# Side-chain changes in a minibinder against a DUF4276 family protein

The target is a DUF4276 family protein from Eubacteriales, or possibly one domain of it.

Target sequence: MKNKYIQYYVEGETEVKLINVLKTELKVIRAGKVQKMNVVDNMFTDARLMTLRAGTIVVLVFDTDTGNVDTLNKNLEKLRKCSAISEIVTIPQNPNLEGELVYSCAIKSIRELLDSKSNEKFKSDIIRTTNLTSKLMRHDFDIKKFWSHDPPSLYKGIKNMADKIRLIG

Its binding site centres on a helix and the flanking loops, where nonpolar side chains lie among charged ones. The binder is a helical protein of 77 residues.

Starting binder: MSPATRRRLAEVRLIIARTKAMLQKVFDDYQERRFIGPEAKRMTEEDKRAADAQFEEDVRLLLESMQEPKAEEAALQ

Computed backbone of the complex, before any changes:
């Protein structure tokens, strides 16, 4: 197959917003379609998997702060049996998206990224903002630090594969 | 029509037919789980919201996935 299809599955709307910025505006990760699907909490349905094109690389972005590994492992098993999928890329967020952003930006708390009134308000602010790209650049966002954590030991057998989708160079 | 075009048209039509069959299955399974089957009476309000949300999402994805094949079918005819 000459072209590779990439399908991102991400936990929530904040990841959808951020990944679209990373792939389209900053161009620091590989282009692909993005769907909201919390693979730690929900099972893939046959309907969802039927929509994948042959040769798709599936990228799973998930938080590791809940410790719920059972559903994730069942999802991985189901994806491995899907003939349309050429590769499964796992990207653990340790502990979650906000933690990855704090670590990868020159900030001490997530509210600093968008000058939010509180860390709680950050989730609505990131959805509403139209200048996330400039905010990330202003705070020295570093794609090499972002998604660079190994998962906690509870996630035995699941690797951080973010290097497969980063565009560095 | 060239042999390559005829082959691709058949492939596209199969994709559409399989997607329609999956839509029917999704509707049937949702009706059974949510309303007809033995577990329907045991669902909490949270269970009902989750089942409805999954159904709506699966239908949306399947309908969206038919857009390109249907456009390609029209172009090849």
């Amino acid at each position: 197959m000459k072209n590779k299809y990439i399908q991102y599955y991400v936990e929530g709307e904040t990841e959808v917003k951020l990944i679209n910025v990373l792939k389209t505006e900053l161009k620091v990760i590989r282009a692909g379609k993005v769907q909201k699907m919390n693979v730690v909490d929900n099972m893939f349905t046959d309907a969802r998997l039927m929509t994948l094109r042959a040769g798709t690389i599936v990228v799973l972005v998930f938080d590791t702060d809940t410790g719920n590994v059972d559903t994730l492992n069942k999802n991985l098993e189901k994806l491995r049996k899907c003939s349309a999928i050429s590769e499964i890329v796992t990207i653990p967020q340790n502990p979650n998206l906000e933690g990855e952003l704090v670590y990868s930006c020159a900030i001490k708390s997530i509210r600093e990224l968008l000058d939010s009134k509180s860390n709680e308000k950050f989730k609505s602010d990131i959805i509403r903002t139209t200048n996330l790209t400039s905010k990330l650049m202003r705070h020295d966002f570093d794609i090499k630090k972002f998604w660079s954590h190994d998962p906690p030991s509870l996630y035995k057998g699941i690797k951080n594969m973010a290097d497969k989708i980063r565009l560095i160079g | 029509m060239s042999p390559a075009t005829r082959r691709r048209l058949a492939e596209v039509r199969l994709i559409i037919a399989r997607t329609k069959a999956m839509l029917q299955k999704v509707f049937d399974d949702y009706q059974e789980r949510r309303f007809i089957g033995p577990e329907a009476k045991r669902m909490t309000e949270e269970d009902k919201r989750a089942a409805d949300a999954q159904f709506e999402e699966d239908v949306r994805l399947l309908l969206e996935s038919m857009q390109e094949p249907k456009a390609e079918e029209a172009a090849l005819q």

Binder helix 1 rests Met22 against target Asp46, Ala47 and Met50, while helix 3 meets target Thr45, Ala47, Arg48, Thr51 and Arg53. All structures are modelled, and binding effects are predicted from them rather than measured. Each candidate is compared with the parent sequence, the best design up to that point, and its changes carry forward only where stated.

## Helix 1 near target Met50

The first candidate is T19K+K20R+Q24R. Binder Thr19 grazes target Met50, while binder Lys20 and Gln24 have no lasting contact. After these changes, the binder is predicted to bind about as before. Its Lys19 hydrogen-bonds to the backbone of target Met50, but neither arginine finds a partner, and the added bond brings no evident benefit in this combination.

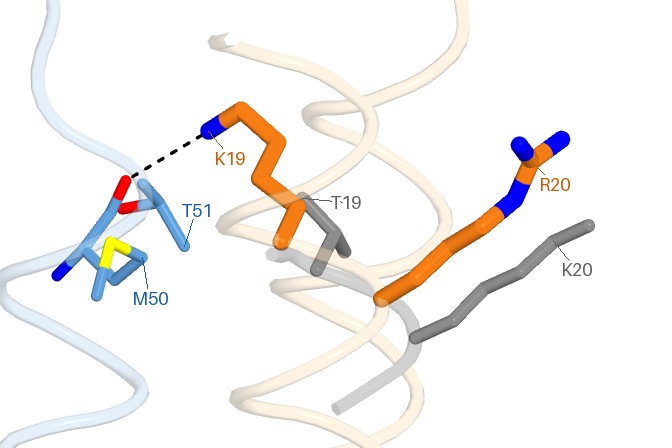
T19K and K20R near target Met50 and Thr51, with old side chains in gray, new ones in orange and target residues in blue. Here and below, any dashes link polar atoms that lie close in one sampled model; the discussion ignores those that don't recur across predictions.

R18M replaces a binder arginine that only brushes target Met50. With this change in the binder, predicted affinity holds. The methionine makes equally little contact, which may explain why losing the charge matters little.

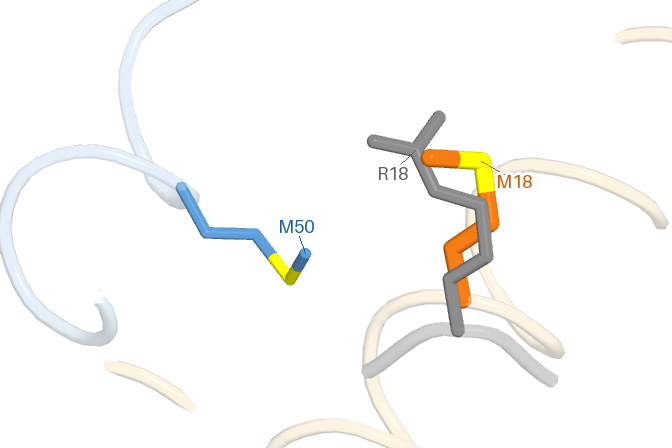
R18M beside target Met50.

## Helices 1 and 3 along the target helix

E57A+L61A+S65Q alters helix 3, where binder Glu57 forms a salt bridge with target Arg48, binder Leu61 lies against that arginine, and binder Ser65 meets target Thr51. In brief, the prediction is much worse. The binder adopts another pose in which none of the new residues holds a contact. Removing both charge pairing and packing around target Arg48 is a plausible cause, although the changes are not separated.

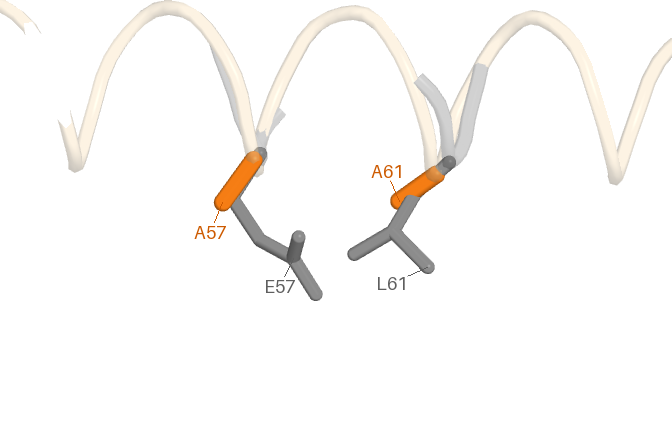
L61A and E57A, with the parent binder superimposed on the new pose.

T5A changes a residue early in binder helix 1 that has no stable target contact. The variant's predicted affinity is maintained. The alanine is likewise unengaged. Elsewhere, the salt bridge from binder Glu68 to target Arg53 disappears, suggesting that this pairing is dispensable here.

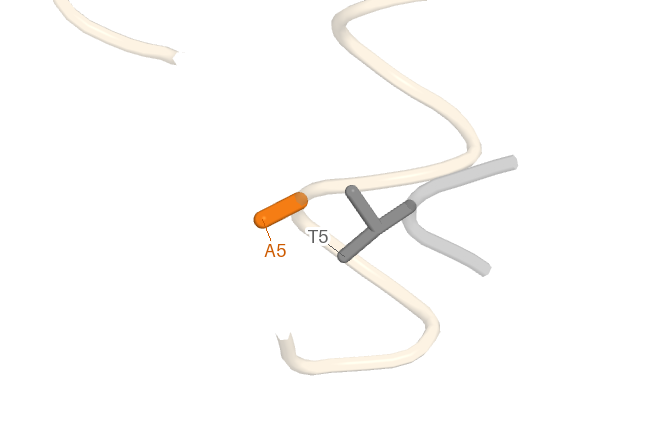
T5A, with no target residue near enough to show.

M22V shortens the binder side chain that spans target Asp46, Ala47 and Met50. After this change, the binder is expected to bind far more loosely. It cannot be placed reliably on the target. Valine is short and branches near the backbone, so it probably cannot cover the patch that flexible methionine reaches.

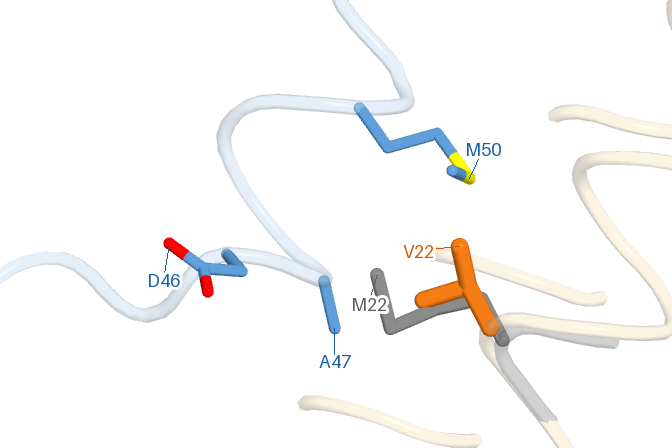
M22V overlaid on the parent's pose, with target Asp46, Ala47 and Met50.

Q31Y replaces a helix 1 glutamine that does not engage the target. With tyrosine in place, computed affinity holds. The ring gains no contact, so its extra surface presumably goes unused.

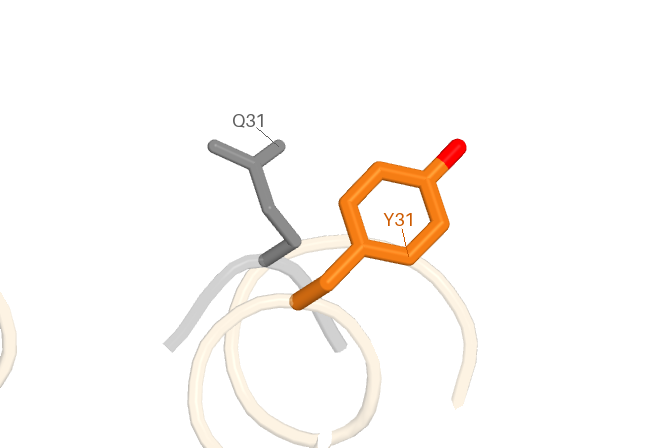
Q31Y, with no target residue within drawing range.

E57G+S65L+E68Q removes the binder glutamates paired with target Arg48 and Arg53, along with the serine against target Thr51. In a word, the prediction is worse. Both salt bridges vanish, and binder Leu65 lies against target Met50 instead. The new nonpolar contact apparently fails to offset the losses, and glycine may also destabilize helix 3.

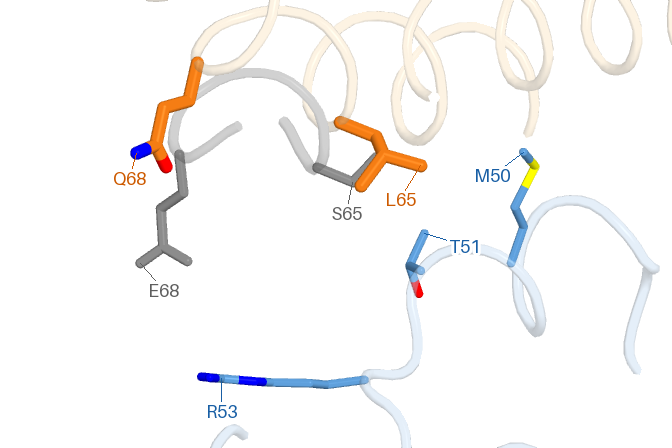
S65L and E68Q with target Met50, Thr51 and Arg53.

L62I exchanges the binder leucine resting on target Ala47 for its isomer. The variant's predicted affinity decreases sharply, and no dependable pose emerges. Because size and hydrophobicity are essentially unchanged, shape is the likely issue: branching closer to the backbone may spoil a close fit over the small alanine.

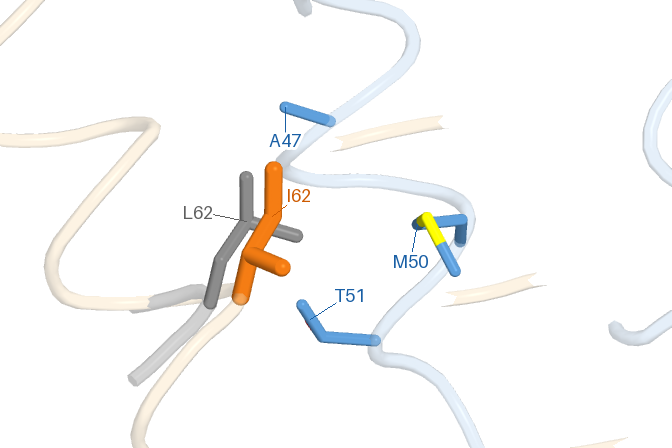
L62I with target Ala47, Met50 and Thr51.

D58N+L61F+L62N alters the middle of helix 3. Binder Asp58 hydrogen-bonds to target Thr45 and sits against it and target Ala47, while binder Leu61 and Leu62 cover target Arg48 and Ala47, respectively. After these changes, predicted binding is far looser. The pose shifts and all the changed positions disengage. A weaker hydrogen-bond acceptor, a bulky ring and a polar group at a nonpolar contact could each contribute.

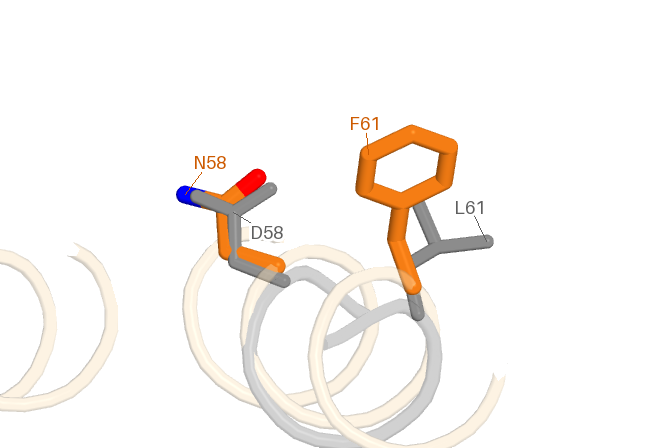
D58N and L61F, with the parent binder aligned to the new pose.

## The rim and centre of the interface

In R18M+Q24R+P69D, binder Arg18 starts in slight contact with target Met50, and binder Gln24 and Pro69 have no persistent contact. With these changes in the binder, predicted affinity rises, and the candidate becomes the parent sequence. The new residues add no contacts, but binder Glu68 switches its salt bridge from target Arg53 to Lys33, on a target strand. Replacing proline may regularize helix 3 and reposition the adjacent glutamate. That fits the earlier neutral candidates containing R18M or Q24R, although P69D is not tested alone.

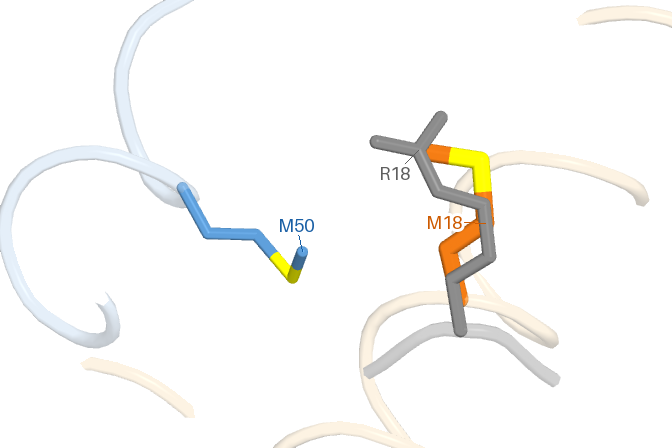
The R18M change of this candidate, next to target Met50.

M18F+V26Y+L62I enlarges binder Met18 and Val26, which skim target Met50 and Ala47, respectively, and again alters the leucine over that alanine. Put briefly, the prediction is much worse. No reliable pose is found. L62I alone had a similar effect and could account for this result, leaving the aromatic changes unresolved.

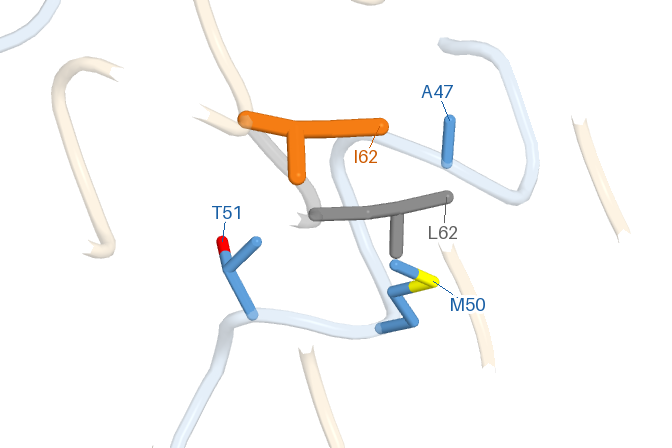
The L62I change of this candidate, with target Ala47, Met50 and Thr51.

L14A+R24Q+A50K changes binder positions that lack stable target contacts. The variant's predicted affinity is maintained. The replacements also stay unengaged, and the tolerated return to glutamine suggests that binder Arg24 is not needed for the parent's gain.

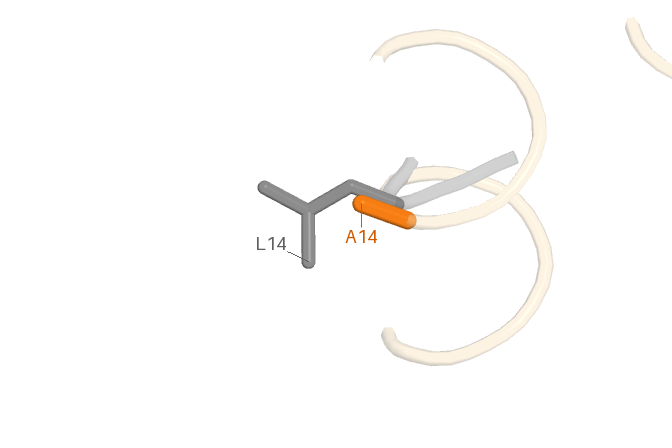
L14A, with no target residue close enough to appear.

D58Q replaces the binder aspartate that hydrogen-bonds to target Thr45 and adjoins target Ala47. After this change, the binder is expected to bind far more loosely. Its position on the target becomes uncertain. Glutamine is longer and uncharged, so the site probably depends on aspartate's short reach, its charge or both.

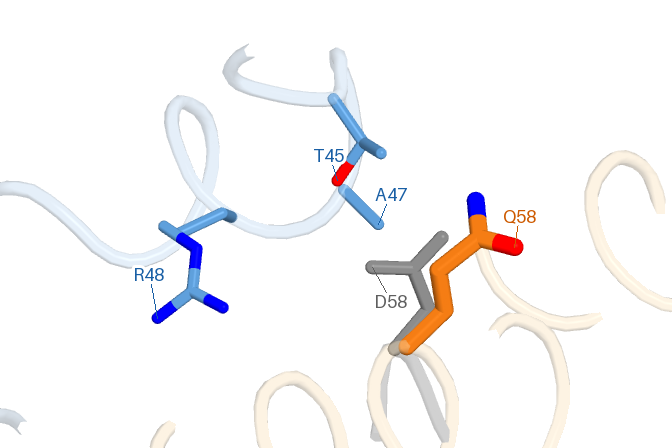
D58Q placed on the parent's pose, with target Thr45, Ala47 and Arg48.

L61K+S65M+E68F changes binder Leu61, here against target Gln35 and Arg48, together with the serine on target Thr51 and the glutamate paired with target Lys33. With these changes in the binder, predicted affinity falls steeply. The pose differs, and none of the replacements keeps a contact. Lysine may be repelled by target Arg48, and phenylalanine cannot form a salt bridge, but their individual effects are unknown.

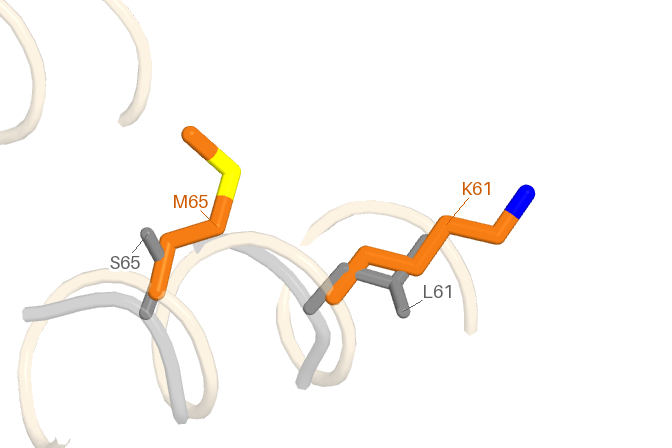
L61K and S65M, with the parent binder overlaid on the new pose.

M18L+V26L+E57A alters the binder's light contacts with target Met50 and Ala47 and removes the glutamate paired with target Arg48. In short, the prediction is much worse. There is no trustworthy pose from which to read contacts. Every candidate that replaces binder Glu57 fares worse, which suggests that its charge helps, but each also carries other changes.

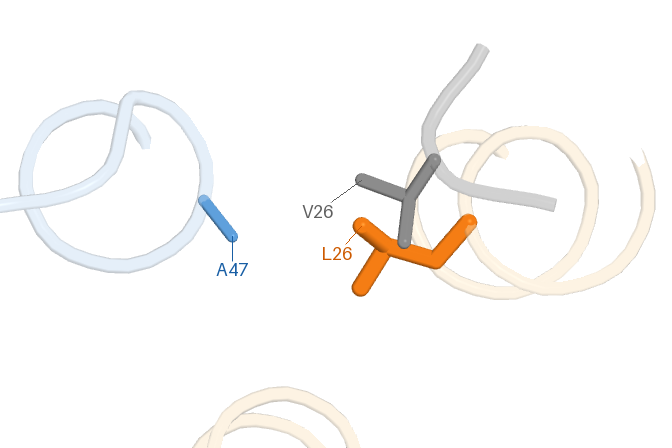
V26L beside target Ala47.

## Around target Met50, Arg53 and Lys33

T19K, now on its own, replaces the binder threonine that grazes target Met50. The variant's predicted affinity increases, and it becomes the parent sequence. Binder Lys19 lies against target Met50, probably using its long hydrocarbon stem to cover surface that threonine hardly reaches. The same change was neutral in the first candidate, where it formed a backbone hydrogen bond, so its value appears to depend on the surrounding sequence.

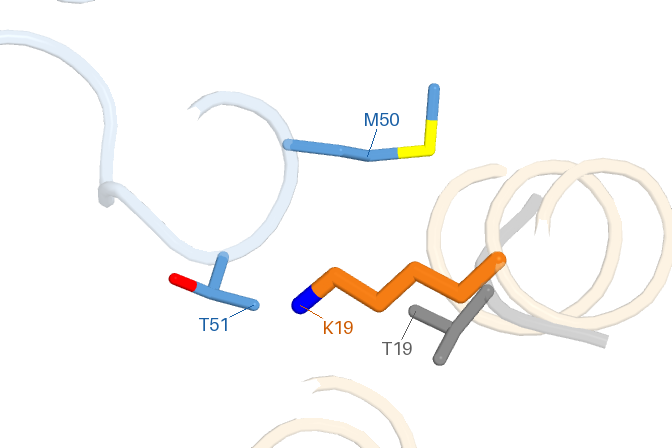
T19K with target Met50 and Thr51.

K19R+M22H+E68T replaces that lysine, the binder methionine across target Asp46, Ala47 and Met50, and the binder glutamate that now pairs with both target Lys33 and Arg53. After these changes, predicted binding is far looser. Binder Arg19 hydrogen-bonds to the backbone of target Met50 and Thr51, but brings positive charge close to target Arg53. Binder His22 retains only target Met50, and binder Thr68 scarcely reaches target Lys33. Binder Leu62 also moves from target Ala47 to Met50, and binder Asp58 loses its packing against target Thr45. Repulsion, lost salt bridges and poorer central packing probably outweigh the new contacts.

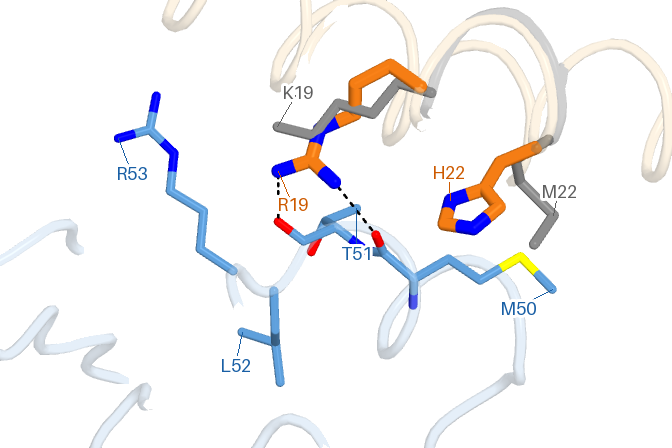
K19R and M22H with target Met50, Thr51, Leu52 and Arg53, the parent binder superimposed on the new pose.

M18R+K19T+D69P restores starting residues at binder Met18, which brushes target Met50, binder Lys19, which rests against it, and the unengaged binder Asp69. With these reversions, predicted affinity falls sharply. Binder Arg18 and Thr19 touch target Met50 only lightly, binder Pro69 makes no contact, and binder Glu68 loses its bridge to target Lys33. This supports the inference that packing at position 19 and the backbone near position 68 both matter.

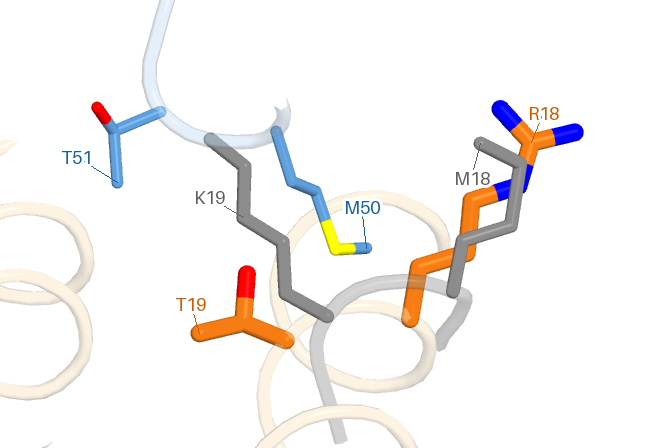
K19T and M18R with target Met50 and Thr51.

## The interface as a whole

The best design is the starting binder with R18M+T19K+Q24R+P69D. It is predicted to bind far better than the start, and its interface is modelled with confidence.

Final binder: MSPATRRRLAEVRLIIAMKKAMLRKVFDDYQERRFIGPEAKRMTEEDKRAADAQFEEDVRLLLESMQEDKAEEAALQ

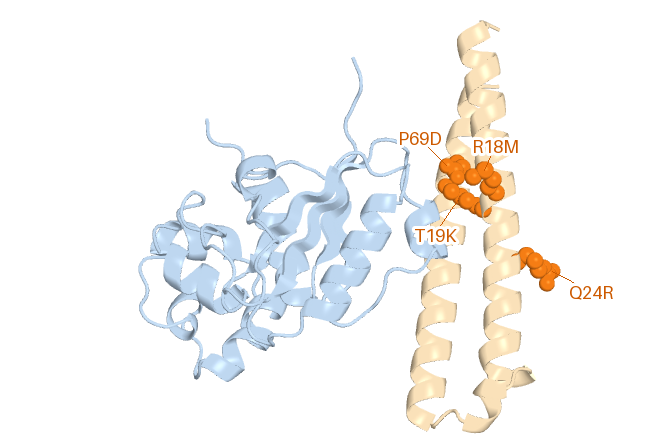
The final complex, with the target in pale blue, the binder in pale orange and side chains that differ from the start as orange spheres.

The predictions favor a close fit around target Ala47, supplied by a long, flexible methionine at binder position 22, leucine at 62 and an aspartate at 58 that hydrogen-bonds to target Thr45. Even conservative single changes at these positions are very costly. Binder Gln54, Leu61 and Ser65 extend the contact across target Thr45, Arg48 and Thr51, respectively, although their separate contributions are untested.

At the rim, the predictions favor lysine at binder position 19 against target Met50, and glutamate at 68 facing target Lys33 and Arg53, probably helped by having no proline at binder position 69. Binder Glu57 is prudent to keep, although its salt bridge is not among the final design's contacts. The changes to avoid are branching near the backbone at binder position 22 or 62, a longer neutral residue at 58 and, more tentatively, positive charge next to target Arg48 or Arg53.